# Fitting an antibody to a helical patch

How do you grip a helix that mixes greasy side chains, exposed backbone and negative charge? A binder has to cover the nonpolar parts while finding partners for any polar groups it takes away from water. That is the problem posed by our target, a winged helix-turn-helix domain-containing protein from Bacteroidales.

Target sequence: MKEKIGTNAGIIWTYLDAEGSKSLKEIKKACKLTEKDMYAALGWLAREGKIAFNELKDDLQVVLL

Starting antibody Fv: VH: QVQLVQSGAEVKKPGASVKVSCKAFGYTFTDYVIHWVRQAPGQGLEWVGWIIPILNKTNYAQKFQGRVTMTRDTSISTAYMELSRLRSDDTAVYYCARNKVGTRYLDIWGQGTMVTVSS VL: DIQMTQSPSSVSASVGDRVTIACRASESIGDDLNWYQQRPGKAPQLLIYAASSLQSGVPSRFSGSGSGTDFTLTINSLQPEDFATYYCQQNRFGPATFGGGTKLEIK

Backbone model:
């Protein structure tokens, strides 16, 4: 469980580092994650202080810090 | 035990193409980004590009755009770099190297593949 | 692209000496600076990542410091196996760029 979450967090971070800020929908699609796995990994990155969220009209944008 | 093993040396004529392989052992291939770095004789290190195997995304140095293609086969844990329209100044040792997703340092390097372009 | 400038391009030193190698980035890269050692005829090997973190298995006589644009690699009490070429690398912005290298030669 922890190992899977940490690896998924690394994948999301690597994607954002390569492509810039992305919406949740884009992250889920590009990283090929379930919604559950995506949110767990985002929680990991947020706790580490590596991301921030911007609210959009119908979505959230994830930004690397 | 963790290692990247590259294909053997190649001698090519100008205008040809070369495809170098990089096979991963002892780790989960899709947890890492694969970089390609070359070194001409007596020269420094020059970054060629990377591939993110889990995402199948690539990024190439501008100098190689249009001549380089990086691919992978996750079923055999292998990355490839193909360089086309070879010229004599492409003569170099070509290395693959890995970084774990979520990090930015190249912790394991392949042994290198010498590519010689001569008429 | 971010330019990485290493100085000196070469240095001659004796076993037991302390050597400092400098690396400067053309713009701030935070602490996203790595150091590699390349012995003749061999692939590069990671020494230091994140400016100051020693890779596992690297002797404590190696140390790195700096942040932003100015970085140093220090080797205390040189050993015969330390005569090699050293490269810095930034990996904050694409494309990842290497310094030109510093060749450490025996005096």

All structures and binding effects here are computed predictions, not measurements. Numbering is sequential along each chain. Binder residues are marked VH or VL, and unmarked residues belong to the target. Each variant is compared with the working design, the best so far.

## The VH loops along the helix

Problem: VH Ile52 rests against the target's Thr14, while VL Phe93 has no stable contact. Does VH Ile52Leu/VL Phe93Asn strengthen binding?

Solution: Yes, predicted binding strengthens, and both replacements are kept. VH Leu52 only grazes Thr14, and VL Asn93 makes no stable contact. Nearby, VH Leu55 trades Tyr15 for Ile11 and Lys32. That repacking may help, but neither replacement can be credited alone.

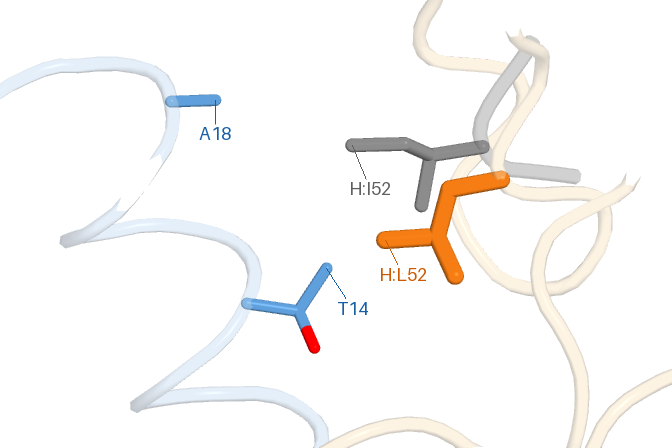
VH Ile52Leu beside Thr14 and Ala18, with the old side chain gray, the new one orange and target residues blue. Here and below, any dashes link polar atoms that lie close in one sampled model; a bond that most other predictions lack is treated as absent in the text.

Problem: VH Trp50 leans on Ala18, which VH Asn59 just brushes. Is VH Trp50Ile/Asn59Tyr a gain or a loss?

Solution: Seemingly a large loss, and the prediction yields no reliable pose. Isoleucine may be a poor substitute for the broad indole ring, or tyrosine may crowd the site.

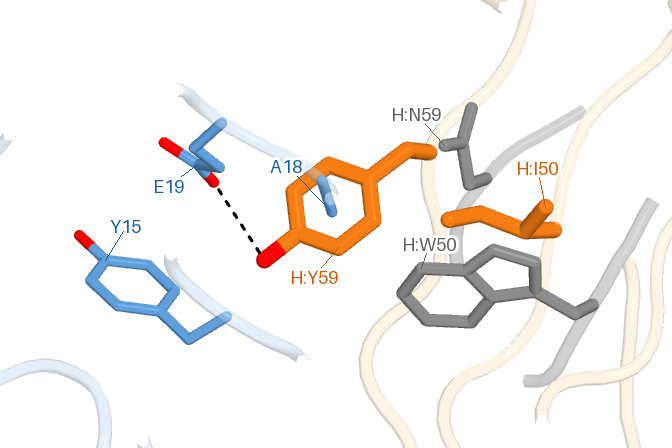
VH Trp50Ile/Asn59Tyr with target Tyr15, Ala18 and Glu19.

Problem: The backbone of VH Gly102 hydrogen-bonds to Thr14 and to the backbone of Gly10. Is it true that VH Gly102Ala binds more poorly?

Solution: Yes, it is predicted to. Both bonds vanish, leaving light contact with Gly6, Thr7, Gly10 and Trp13. New packing elsewhere, against Thr7 and Thr14, does not compensate. Even a methyl group probably disturbs the close approach of loop to helix.

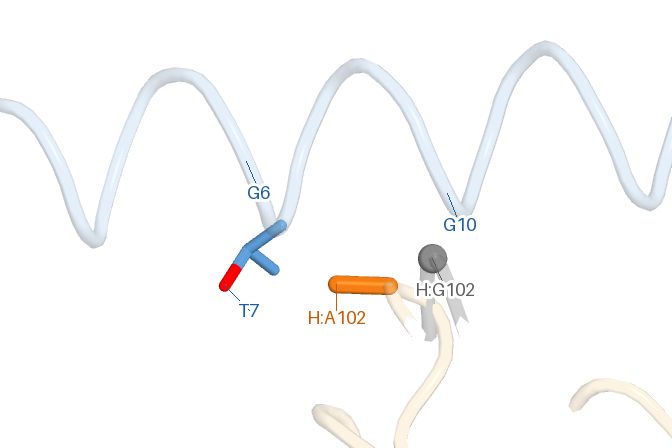
VH Gly102Ala near target Gly6, Thr7 and Gly10, with the old binder laid onto the new pose.

Problem: VH Leu55 nestles against Ile11, Cys31 and Lys32. Tighter or looser binding after VH Leu55Val?

Solution: Looser, by prediction, with no trustworthy pose to inspect. Valine is still hydrophobic but is one carbon smaller, so it may fail to span this patch.

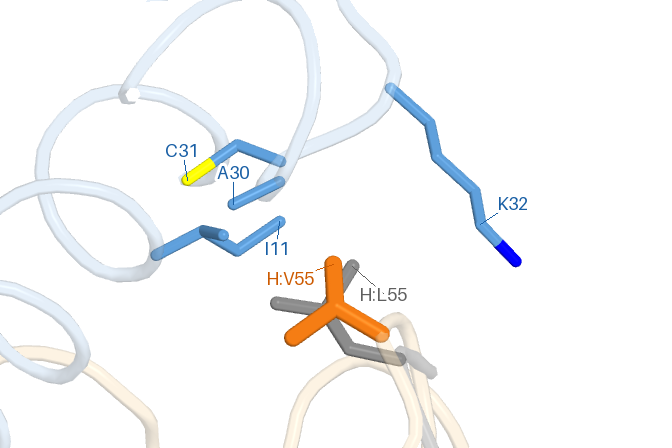
VH Leu55Val with target Ile11, Ala30, Cys31 and Lys32.

## CDR-L3 at the edge of the site

Problem: VL Asn91 lightly touches Asp17. Suppose we claim that VL Asn91His would impair recognition. True?

Solution: Not true; recognition is predicted to improve, and the histidine joins the working design. It too only skims Asp17, but VL Asn93 gains a backbone hydrogen bond to that residue. The benefit may therefore come through the way the loop sits.

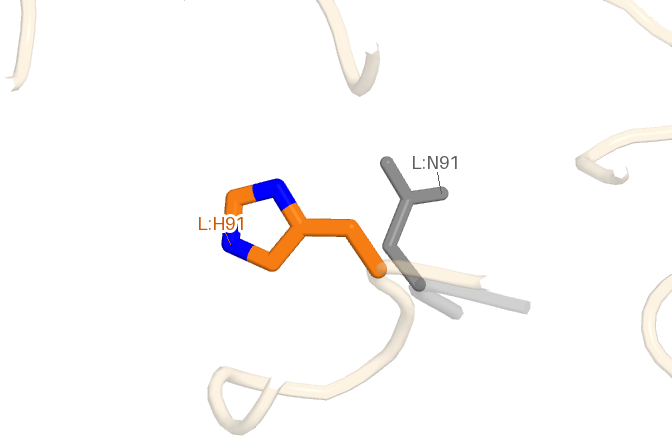
VL Asn91His, with no target residue close enough to draw.

Problem: VL Pro95 has no lasting contact with the target. Does binding drop with VL Pro95Leu?

Solution: No, predicted binding climbs, and this replacement is carried forward too. The leucine makes no lasting contact either, but neighboring VL Gly94 gains two backbone hydrogen bonds to Asp17, one to its main chain. Removing the proline ring plausibly frees the loop to turn toward the target.

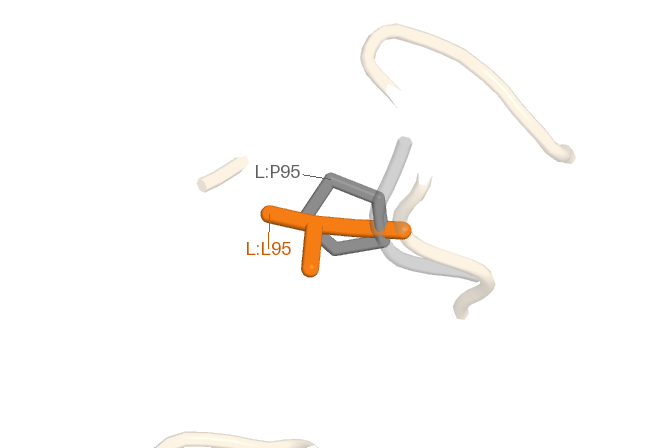
VL Pro95Leu, with no target residue within drawing range.

## CDR-H2 and the neighboring helix

Problem: VH Leu55 bridges Ile11 on the central helix and Cys31 and Lys32 around the end of the next. Does VH Leu55Gly strengthen binding?

Solution: No, modelled binding gets far weaker. Glycine scarcely reaches Ala30, Cys31 and Lys32. Other VH residues gain contacts with Thr7 and Thr14, but VL Asn93 and VL Gly94 lose their bonds to Asp17. Without this hydrophobic support, the whole Fv may settle differently.

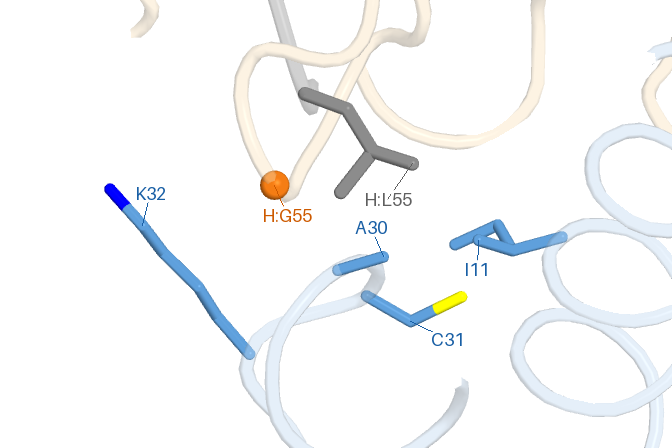
VH Leu55Gly with target Ile11, Ala30, Cys31 and Lys32.

Problem: VH Lys57 lies against Tyr15 and Glu19, forming a salt bridge with the latter. Would you call VH Lys57Ser a gain or a loss?

Solution: A predicted loss. Serine holds no steady contact, presumably because it has neither the length to reach the tyrosine nor the charge to pair with the glutamate.

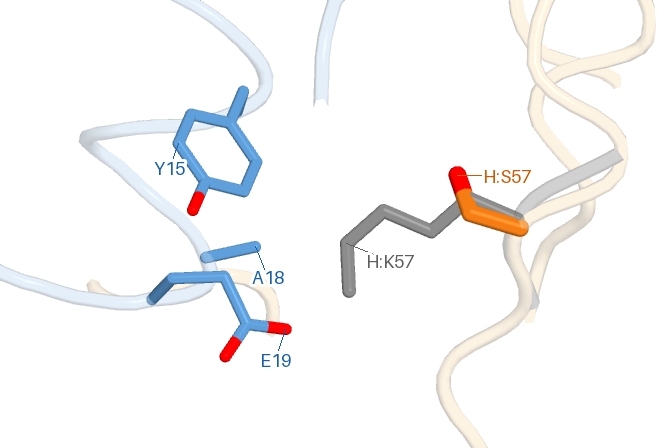
VH Lys57Ser with target Tyr15, Ala18 and Glu19.

## CDR-H3 and its surroundings

Problem: VH Asp31 grazes Thr7, and VH Val101 covers Gly10 and Ile11. Is it true that VH Asp31Gln/Val101Glu binds more poorly than the working design?

Solution: Yes, far more poorly in the prediction, which finds no dependable pose. Pressing a carboxylate onto a nonpolar surface is a likely cost, although the two replacements cannot be separated.

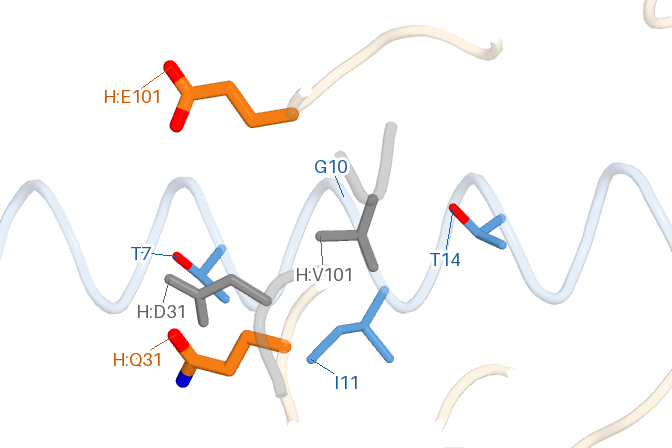
VH Asp31Gln/Val101Glu laid onto the earlier design's pose, with target Thr7, Gly10, Ile11 and Thr14.

Problem: VH Val101 sits where Gly10, lacking a side chain, leaves room beside Ile11. Tighter or looser after VH Val101Arg?

Solution: Much looser, as computed, and again the pose is uncertain. This time the position is tested alone. Both charges have now appeared in poor variants, suggesting that the spot suits something compact and nonpolar.

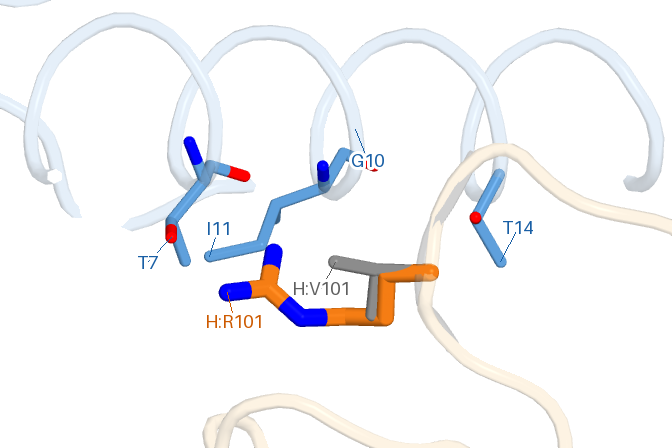
VH Val101Arg laid onto the earlier design's pose, with target Thr7, Gly10, Ile11 and Thr14.

Problem: VH Arg104 rests on Trp13 and forms a salt bridge with Asp17, the residue that VL Gly94 holds through its backbone. The claim is that VH Arg104Lys/VL Gly94Glu would impair recognition. True?

Solution: True, predicted recognition is badly impaired. Lysine preserves both of arginine's interactions, but VL Glu94 merely brushes Asp17 and Ala18, and the hydrogen bonds from VL positions 93 and 94 disappear. Replacing a flexible glycine with an acid beside Asp17 is the likelier cause, though the lysine may contribute.

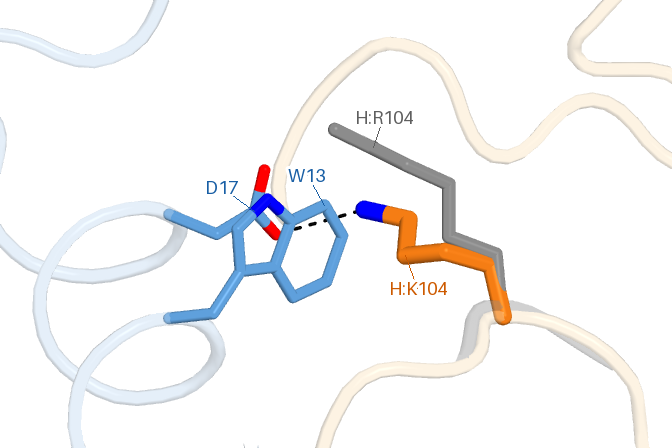
VH Arg104Lys with target Trp13 and Asp17.

## Back along CDR-H2

Problem: VH Leu55 still contacts Ile11, Cys31 and Lys32. Judge its isomer: does binding drop with VH Leu55Ile?

Solution: No, predicted binding holds about steady, and the working design keeps leucine. Isoleucine retains Cys31 and Lys32 but gives up the packing against Ile11. Set beside valine and glycine, it suggests that hydrophobic bulk matters more here than exact branching.

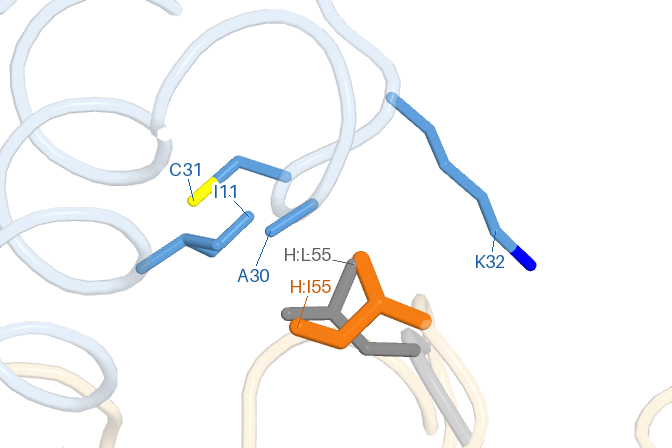
VH Leu55Ile with target Ile11, Ala30, Cys31 and Lys32.

Problem: VH Lys57 runs past Tyr15 to pair with Glu19. Does VH Lys57Gln strengthen binding?

Solution: No, binding is expected to weaken. Glutamine makes only glancing contact with Tyr15, Ala18 and Glu19. It is longer than serine but also neutral, so the missing salt bridge is a plausible cost in both variants.

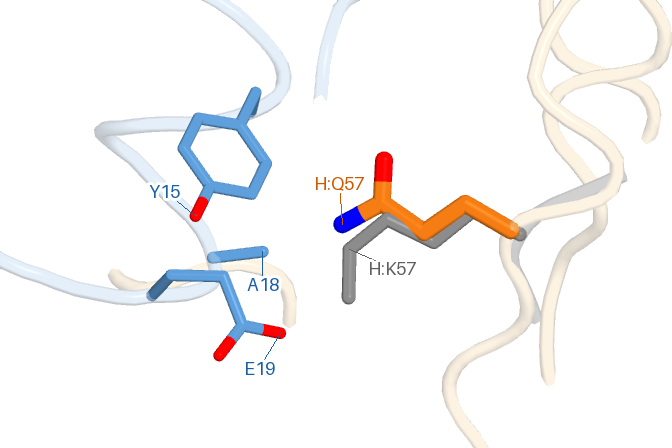
VH Lys57Gln with target Tyr15, Ala18 and Glu19.

## CDR-L3 beside Asp17

Problem: VL Asn93 makes a backbone hydrogen bond to Asp17. Is VL Asn93Ile a gain or a loss?

Solution: Seemingly a loss, according to the prediction. Isoleucine barely meets Asp17, and VL Gly94 also loses its bond to that residue's main chain. Side chains influence backbone shape, and branched isoleucine may resist a turn that asparagine adopts easily.

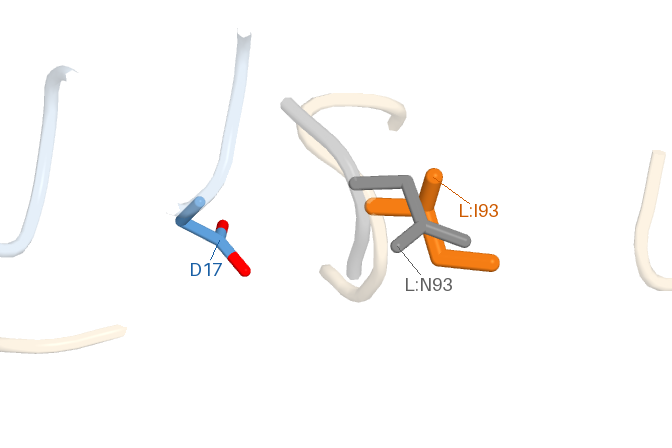
VL Asn93Ile with target Asp17.

Problem: VL Asn93 and VL Gly94 both hydrogen-bond to Asp17. Is it true that VL Asn93Leu/Gly94Tyr binds more poorly?

Solution: Yes, predicted binding is far poorer. Tyrosine settles against Ala18, but leucine only grazes Asp17, and both positions lose their hydrogen bonds. The added packing apparently cannot repay that loss, though each replacement's share is unknown.

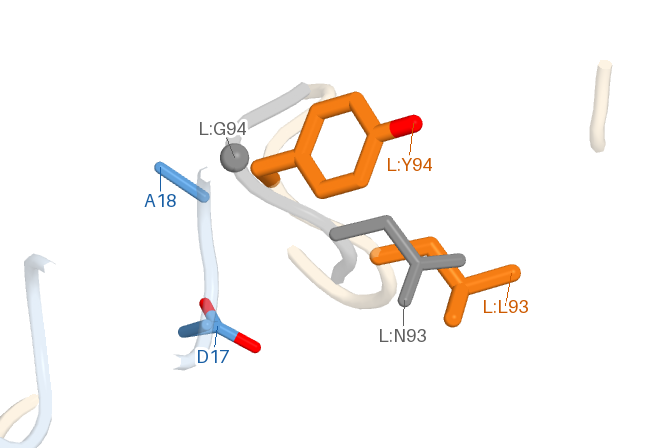
VL Asn93Leu/Gly94Tyr with target Asp17 and Ala18.

## The whole interface

The best design carries VH Ile52Leu and VL Asn91His/Phe93Asn/Pro95Leu. It is predicted to bind far better than the start, with a confidently modelled interface.

Its sequence: VH: QVQLVQSGAEVKKPGASVKVSCKAFGYTFTDYVIHWVRQAPGQGLEWVGWILPILNKTNYAQKFQGRVTMTRDTSISTAYMELSRLRSDDTAVYYCARNKVGTRYLDIWGQGTMVTVSS VL: DIQMTQSPSSVSASVGDRVTIACRASESIGDDLNWYQQRPGKAPQLLIYAASSLQSGVPSRFSGSGSGTDFTLTINSLQPEDFATYYCQQHRNGLATFGGGTKLEIK

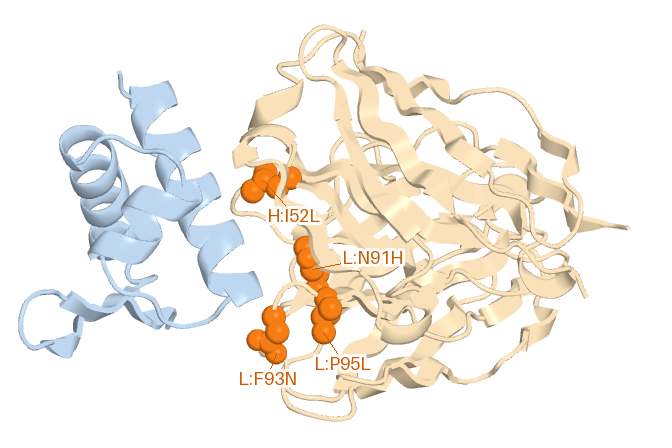
The final complex, with the target pale blue, the binder pale orange and side chains that differ from the start as orange spheres.

What does this target want? The predictions favor fitted hydrophobic cover: compact VH Val101 over Gly10 and Ile11, and leucine or isoleucine at VH 55 against Cys31 and Lys32. VH Trp50 on Ala18 and VH Ile54 on Ile11 complete that surface, although the former is never varied alone and the latter is never varied at all.

They also favor long, positive side chains at the acids, with VH Lys57 meeting Glu19 and VH Arg104 meeting Asp17 beside Trp13. Backbone bonds supply the rest, from VH Gly102 to Gly10 and Thr14, and from VL Asn93 and VL Gly94 to Asp17. VL His91 and VL Leu95 appear to support the light-chain bonds indirectly.

On this computed evidence, avoid charge at VH 101, smaller side chains at VH 55, neutral replacements at VH 57 and bulky hydrophobics at VL 93. Keep glycine at VH 102 and VL 94, where the backbone itself meets the target.